# Mutating a minibinder against riboflavin kinase

The target is riboflavin kinase from unclassified Candidatus Nanohaloarchaea.

Target sequence: MVTNTLLTPKLNNLSLFCDDNNILFKCITSSNCVEGKVFSGEGKASEFLQIKEYSEFIVEKTSFKPFPGTLNLQGKPEEIKKLKKNTKKDKMEGFEKNGKEFGGMNLYHVKVEGIKCCLIEPDLTRYGENVVEICSEFRLRSKLDLENGDRVKVDKTA

Starting binder sequence: SEQRYEIRLIRALLRETDNEEVIKEILALLYRIRRLVKEKGVPMDERTLKMLENIIRQAEEKLRRVQQ

Co-folded model of the target and the binder:
Amino acid sequence: MVTNTLLTPKLNNLSLFCDDNNILFKCITSSNCVEGKVFSGEGKASEFLQIKEYSEFIVEKTSFKPFPGTLNLQGKPEEIKKLKKNTKKDKMEGFEKNGKEFGGMNLYHVKVEGIKCCLIEPDLTRYGENVVEICSEFRLRSKLDLENGDRVKVDKTA
Amino acid sequence: SEQRYEIRLIRALLRETDNEEVIKEILALLYRIRRLVKEKGVPMDERTLKMLENIIRQAEEKLRRVQQ
């Protein structure tokens, strides 16, 4: 295994190895992060994010207008819990509109591959503790060229 | 695949920097990866190679911008 590139201190956590004509490199950055696998959800996030109160709360707290859809990731509950504990959190309370009750949500500030995102956690979610829903101004599947089964790293904000 | 995930990590590093010397190092790494695939026969599927070429173009464009 051979490393042929001189890297600055900023890149010293990335190594390139060549092993039997394969390209291998390792990110050795310690990460209080979630590594999740992309999956297709039940398609309800678009409806949820088109409700004015939810989208406006996201704009207020993140400064981006959410794309009406989420990147859904399946990960380890212990990693997800740790991420939520170690990043900025905002809480939206439930509300009433036109005689109907709507649940609140938790909003966690995160980054995905350098893109500003939030993890949304509706109070009435039907997902288990092994799932996160990631929202950004972009359709993340297209922006990051992702498909089901792809690994994605979710980082806390600084 | 593993190659695609790793190349996406390089893209993330490129997105997070405006430092000319860091961008040059990222670009040198990307060129080396491309050479390994094209000249040394390292296998890489077509989708991942297209991603690699796109990231190279992005790094070249970003380098030009910071050198102004």

All structures and binding changes here are computed predictions, not laboratory measurements.

## Step 1: Y5→R, E6→M, I26→W

How do these mutations in binder helices 1 and 2 affect the starting design, the initial reference?

Prediction: They are very harmful, leaving no reliable pose. In the reference, binder Y5, E6 and I26 rest against target R151, F25 and L11, respectively. Arginine may repel R151, or tryptophan may crowd L11, but neither mutation is tested alone.

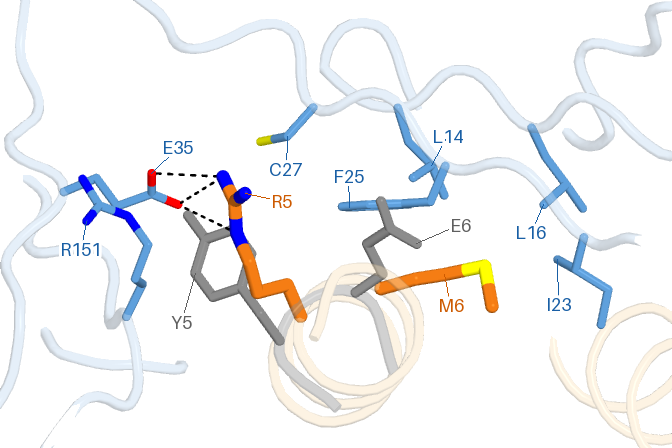
E6→M and Y5→R near target F25 and R151, with old side chains gray, new ones orange and target residues blue. Dashes in these pictures mark polar contacts in a single prediction; the description keeps to bonds found in a majority of the models.

## Step 2: E6→M, R11→Y, E16→R

What follows from these changes along helix 1?

Prediction: The modelled interface deteriorates sharply, and the binder's placement becomes uncertain. Reference R11 and E16 form salt bridges with target E113 and K111. Removing one charge and reversing the other plausibly costs both, though losing E6 from target F25 could contribute.

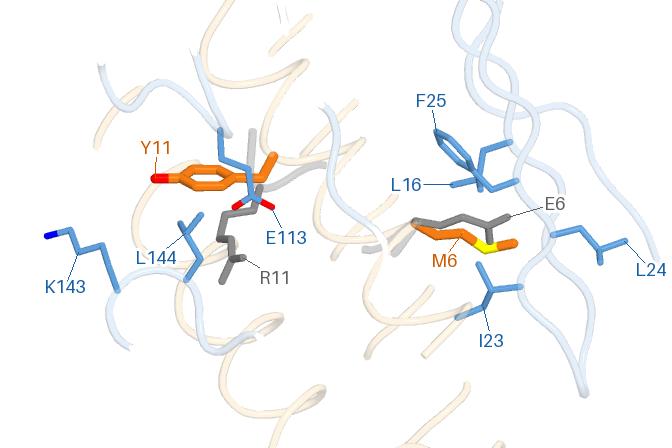
E6→M and R11→Y with target F25, E113 and L144.

## Step 3: L13→A

Does shortening this helix 1 side chain matter?

Prediction: It is harmless but brings no gain, so the reference stays. Leucine lies against target L11, whereas alanine meets target L24. The leucine's bulk appears dispensable.

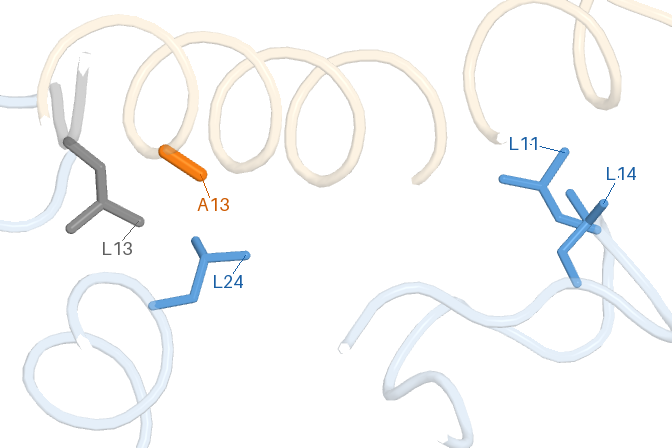
L13→A beside target L11, L14 and L24.

## Step 4: L9→Q

What does a polar residue do at this helix 1 position?

Prediction: It is helpful, and this design becomes the reference. Leucine only grazes target C27; glutamine grazes target E113 and K153, while binder R4 gains a salt bridge to target D145. An amide may suit these charged neighbors better, although such light contacts explain little.

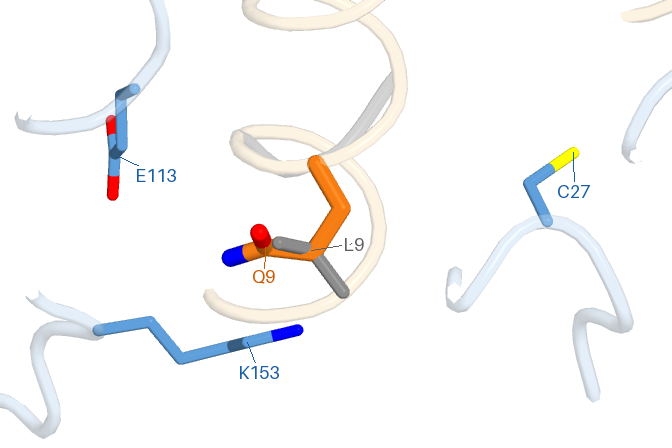
L9→Q among target C27, E113 and K153.

## Step 5: Q9→E, I33→A, L36→F

How does the binder fare with a new charge and resized helix 2 residues?

Prediction: The modelled interface deteriorates, and the reference stands. Binder E9 pairs with target K153, F36 packs on target C18 and I23, and position 33 shifts from target I23 to F25. However, binder R4 loses its bonds to target D145, and Y5 its hydrogen bond to target E35, perhaps outweighing the gains.

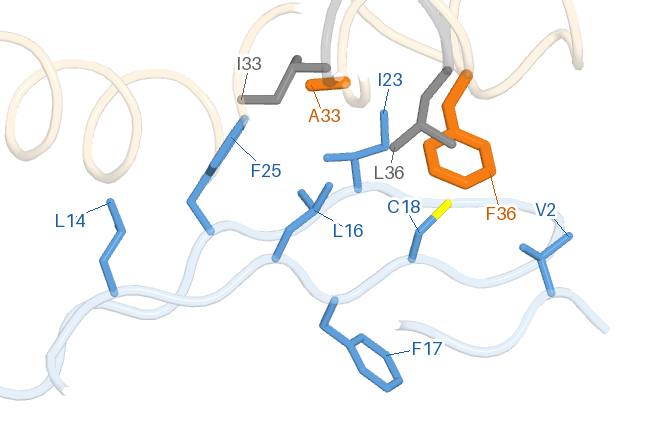
L36→F and I33→A near target C18, I23 and F25.

## Step 6: E6→A, V22→T, E25→Q

What is the effect of trimming one glutamate, neutralizing another and adding a hydroxyl?

Prediction: The set is neutral and is not kept. Alanine touches target F25 as glutamate did, suggesting that position 6 needs no charge. Binder positions 22 and 25 lack stable contacts in the reference, and Q25 merely brushes target L7 and T8.

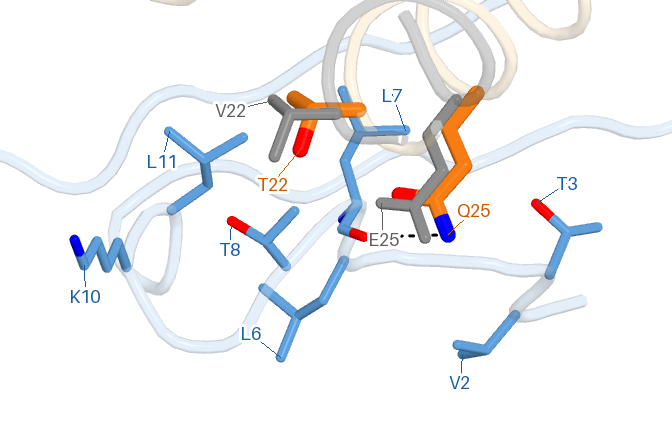
E25→Q and V22→T near target L7, T8 and L11.

## Step 7: Q3→R, E6→F, E21→Q

What happens when an aromatic ring arrives alongside two polar swaps?

Prediction: The modelled interface holds level, as does the reference. Binder F6 spreads beyond target F25 to L14, S15, K26 and C27. Binder R3 settles onto target F25 as I10 leaves it, and position 21 stays out of contact. More contact need not mean stronger predicted binding.

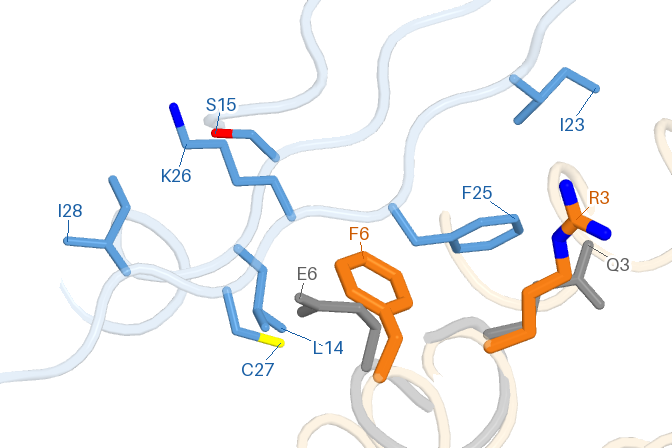
E6→F and Q3→R by target L14, F25 and C27.

## Step 8: E6→T, E16→M, M44→F

How do these helix 1 and loop mutations fare?

Prediction: They are strongly harmful, and no dependable pose emerges. Methionine cannot reproduce binder E16's salt bridge to target K111, a plausible cause. Threonine beside target F25, or phenylalanine replacing M44 at the fringe of target I23, could also contribute.

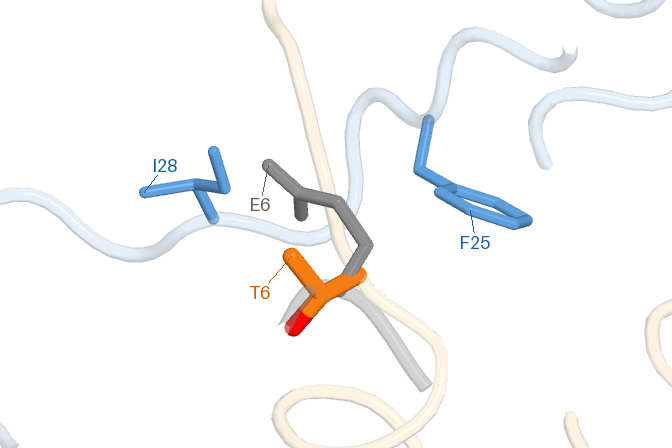
E6→T near target F25 and I28, with the variant laid onto the earlier design's pose.

## Step 9: E6→Y, R15→W, V22→E

What comes of aromatics in helix 1 and an acid in helix 2?

Prediction: The modelled interface improves, giving a new reference. Binder Y6 packs on target F25 and C27 and hydrogen-bonds to the F25 backbone. W15 gives up arginine's hydrogen bond to the target E113 backbone and covers target I115, K143 and L144, whose nonpolar portions probably suit its ring. Binder E22 reaches target T8, and Q9 hydrogen-bonds to target E113. The mutations' separate contributions are unknown.

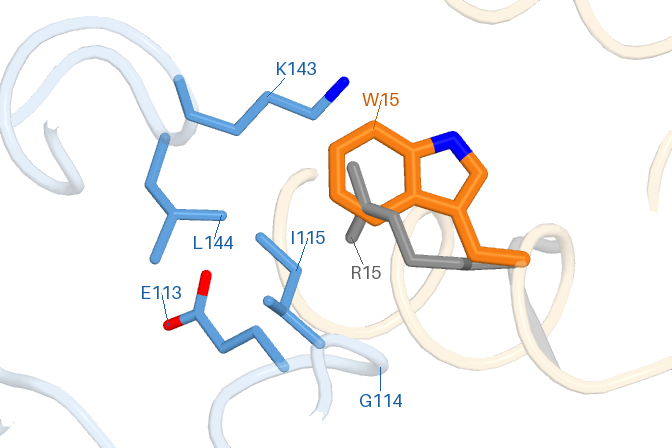
R15→W beside target I115, K143 and L144.

## Step 10: I10→A, Y31→R, L49→R

What about replacing a hydrophobic residue in each helix?

Prediction: This is helpful, and all three mutations enter the reference. Position 10 still skims target L14, while 31 and 49 make no lasting target contact. Binder R47 gains a salt bridge to target D150, and L13 leaves target L14. The benefit may be indirect, since the mutated residues' contacts do not explain it.

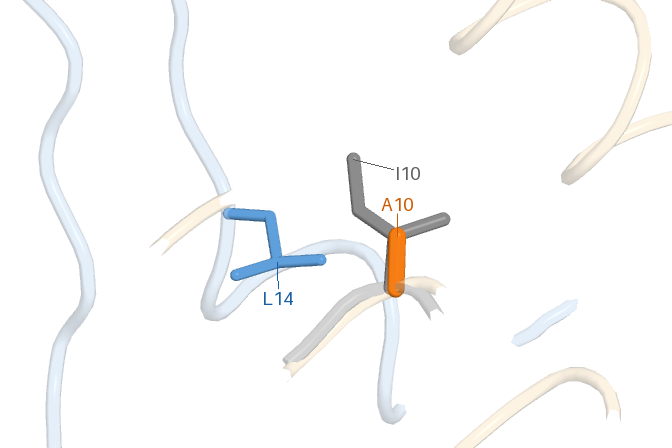
I10→A next to target L14.

## Step 11: R8→E

What does reversing this helix 1 charge do?

Prediction: The modelled interface deteriorates drastically, with no trustworthy pose. Binder R8 forms a salt bridge with target E113, packs on target L146 and hydrogen-bonds to the target R151 backbone. Glutamate cannot donate that bond and probably repels E113. This mutation alone is enough to cause the loss.

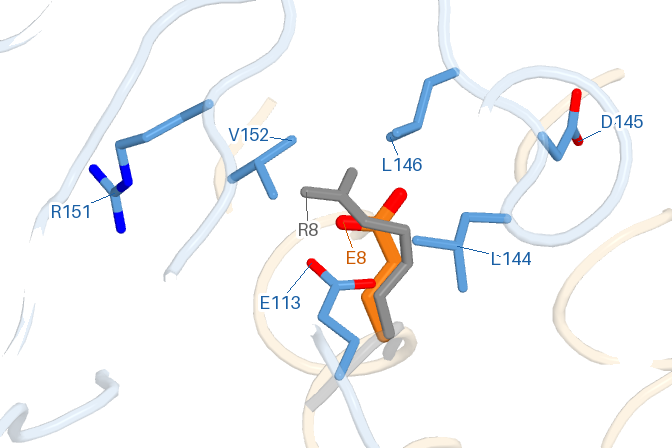
R8→E near target E113, L146 and R151, with the variant laid onto the earlier design's pose.

## Step 12: Y5→H, Q9→F, I26→F

How does the binder respond to these ring-bearing replacements?

Prediction: They are severely harmful, leaving its position unresolved. Reference Y5 packs on target C27 and R151 and hydrogen-bonds to target E35, which shorter histidine may not reach. Phenylalanine cannot make Q9's hydrogen bond to target E113, and at position 26 it might crowd target L11.

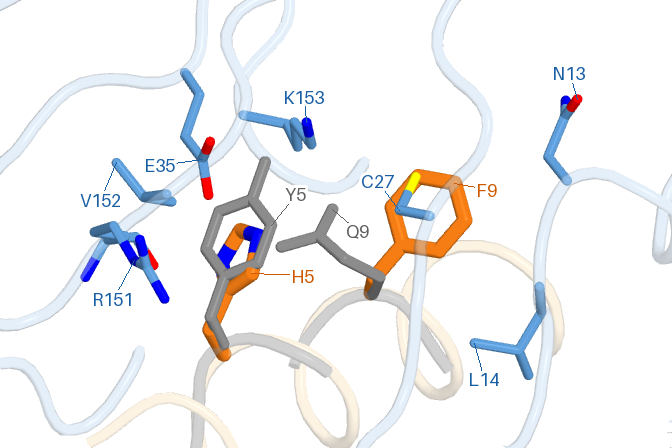
Y5→H and Q9→F near target C27, E35 and R151.

## Step 13: D45→S

Does this loop charge matter?

Prediction: Its removal is harmless, and the reference is unchanged. Neither residue steadily touches the target. Elsewhere, binder Y6, L29 and I33 leave target L16, while Q9 and K40 reach target C27 and D20, with no net effect.

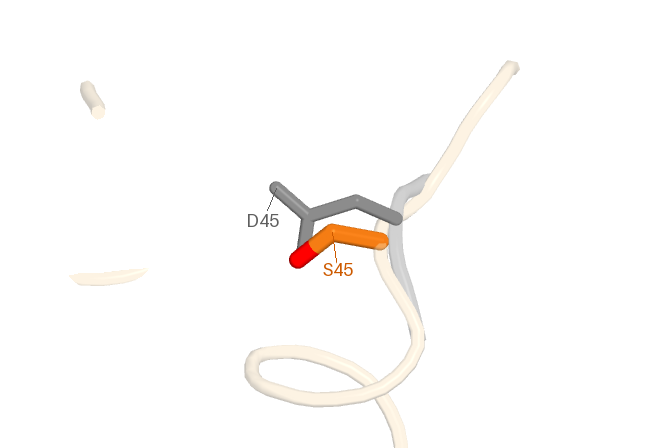
D45→S, with no target residue close enough to draw.

## Step 14: Y6→I, R11→Q, E22→R

What results from these swaps across helices 1 and 2?

Prediction: The modelled interface deteriorates greatly, and no credible pose remains. Glutamine cannot keep binder R11's salt bridge to target E113, echoing step 2. Isoleucine also removes Y6's ring from target F25, and arginine reverses the charge beside target T8, so the cause stays uncertain.

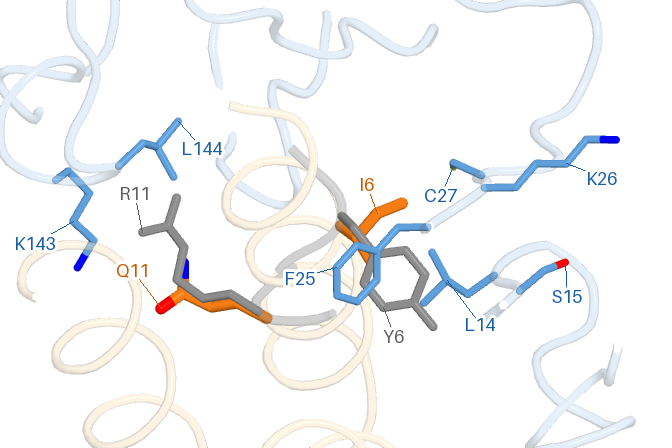
Y6→I and R11→Q with target F25, C27 and L144.

## Step 15: R32→N

What does a shorter, neutral residue do here in helix 2?

Prediction: It makes little difference and is not adopted. Arginine only brushes target L16 and C18, and asparagine target N4, so the position looks peripheral. Binder L36 loses target C18 without evident cost.

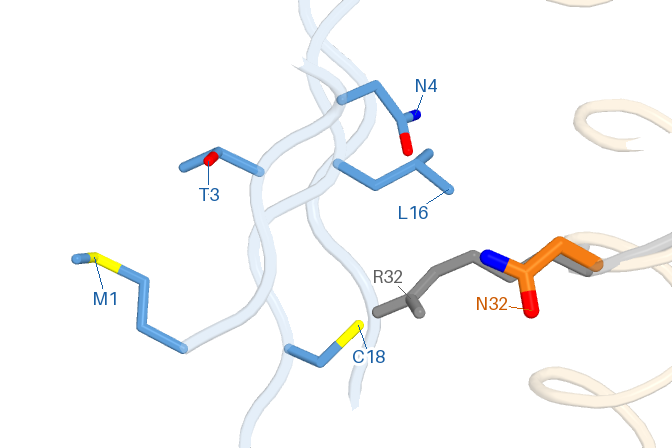
R32→N near target N4, L16 and C18.

## Step 16: E2→D, E16→D, I33→Y

How do shorter acids and a larger helix 2 residue fare?

Prediction: Together they are harmful, so the reference remains. The aspartates retain the salt bridges to target R151 and K111, but D16 loses target G114. Binder Y33 adds target I23 to its packing on L16 and F25. Meanwhile, binder Q3, Y5 and Y6 lose target F25, C27 and L14, respectively, suggesting that helix 1 sits less well.

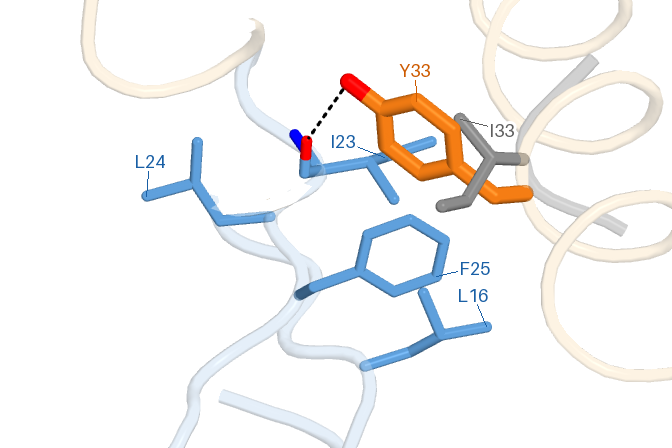
I33→Y against target L16, I23 and F25.

## Step 17: L13→M

What does a more flexible side chain do at this helix 1 position?

Prediction: It is harmless, and the reference is retained. Methionine keeps target L11 and exchanges target K10 for L14. Together with step 3, this suggests that various nonpolar residues fit.

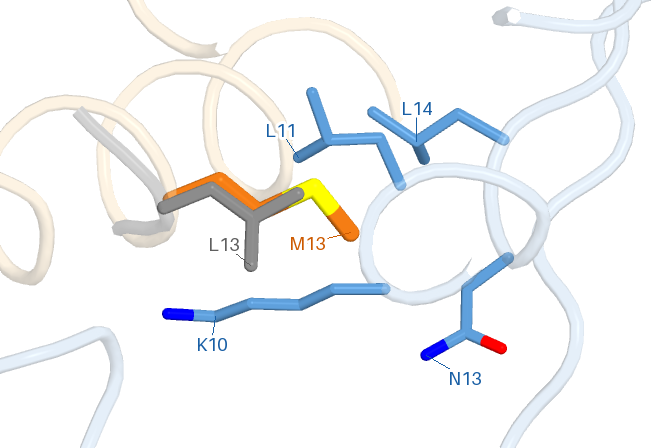
L13→M among target K10, L11 and L14.

## What the target wants

The best design comes from step 10 and carries E6→Y, L9→Q, I10→A, R15→W, V22→E, Y31→R and L49→R. Its modelled interface is confident and far better than the starting one.

Final binder sequence: SEQRYYIRQARALLWETDNEEEIKEILALLRRIRRLVKEKGVPMDERTRKMLENIIRQAEEKLRRVQQ

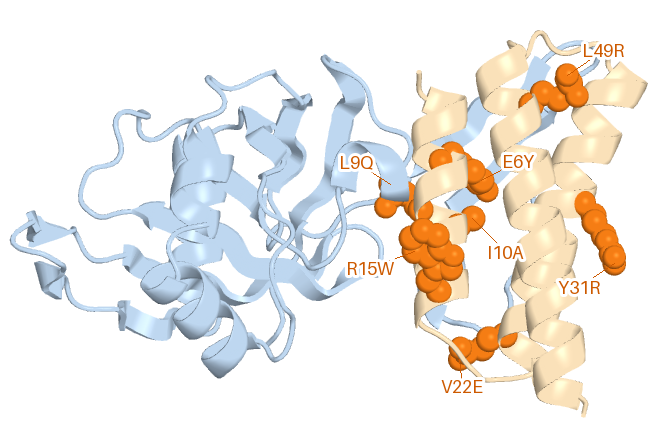
The final complex, with the target pale blue, the binder pale orange and changed side chains as orange spheres.

The predictions favor a helix 1 that complements the target's charges. Binder R8, facing target E113, has the clearest support. Combined mutations also argue for R11 at target E113, E16 at target K111 and Y5 at target E35 and R151. Binder E2, R4 and R47 supply further modelled salt bridges.

Glutamine is favored over leucine at binder position 9. Aromatics at 6 and 15, covering target F25 and I115, belong to an improving combination. Binder I26, L29 and I33 provide nonpolar packing on target L11 and L16, while positions 13, 32 and 45 tolerate the substitutions tried.

The predictions disfavor an acid at binder position 8 and, less certainly, losing the charges at 11 and 16, replacing Y5 or putting an aromatic at 26.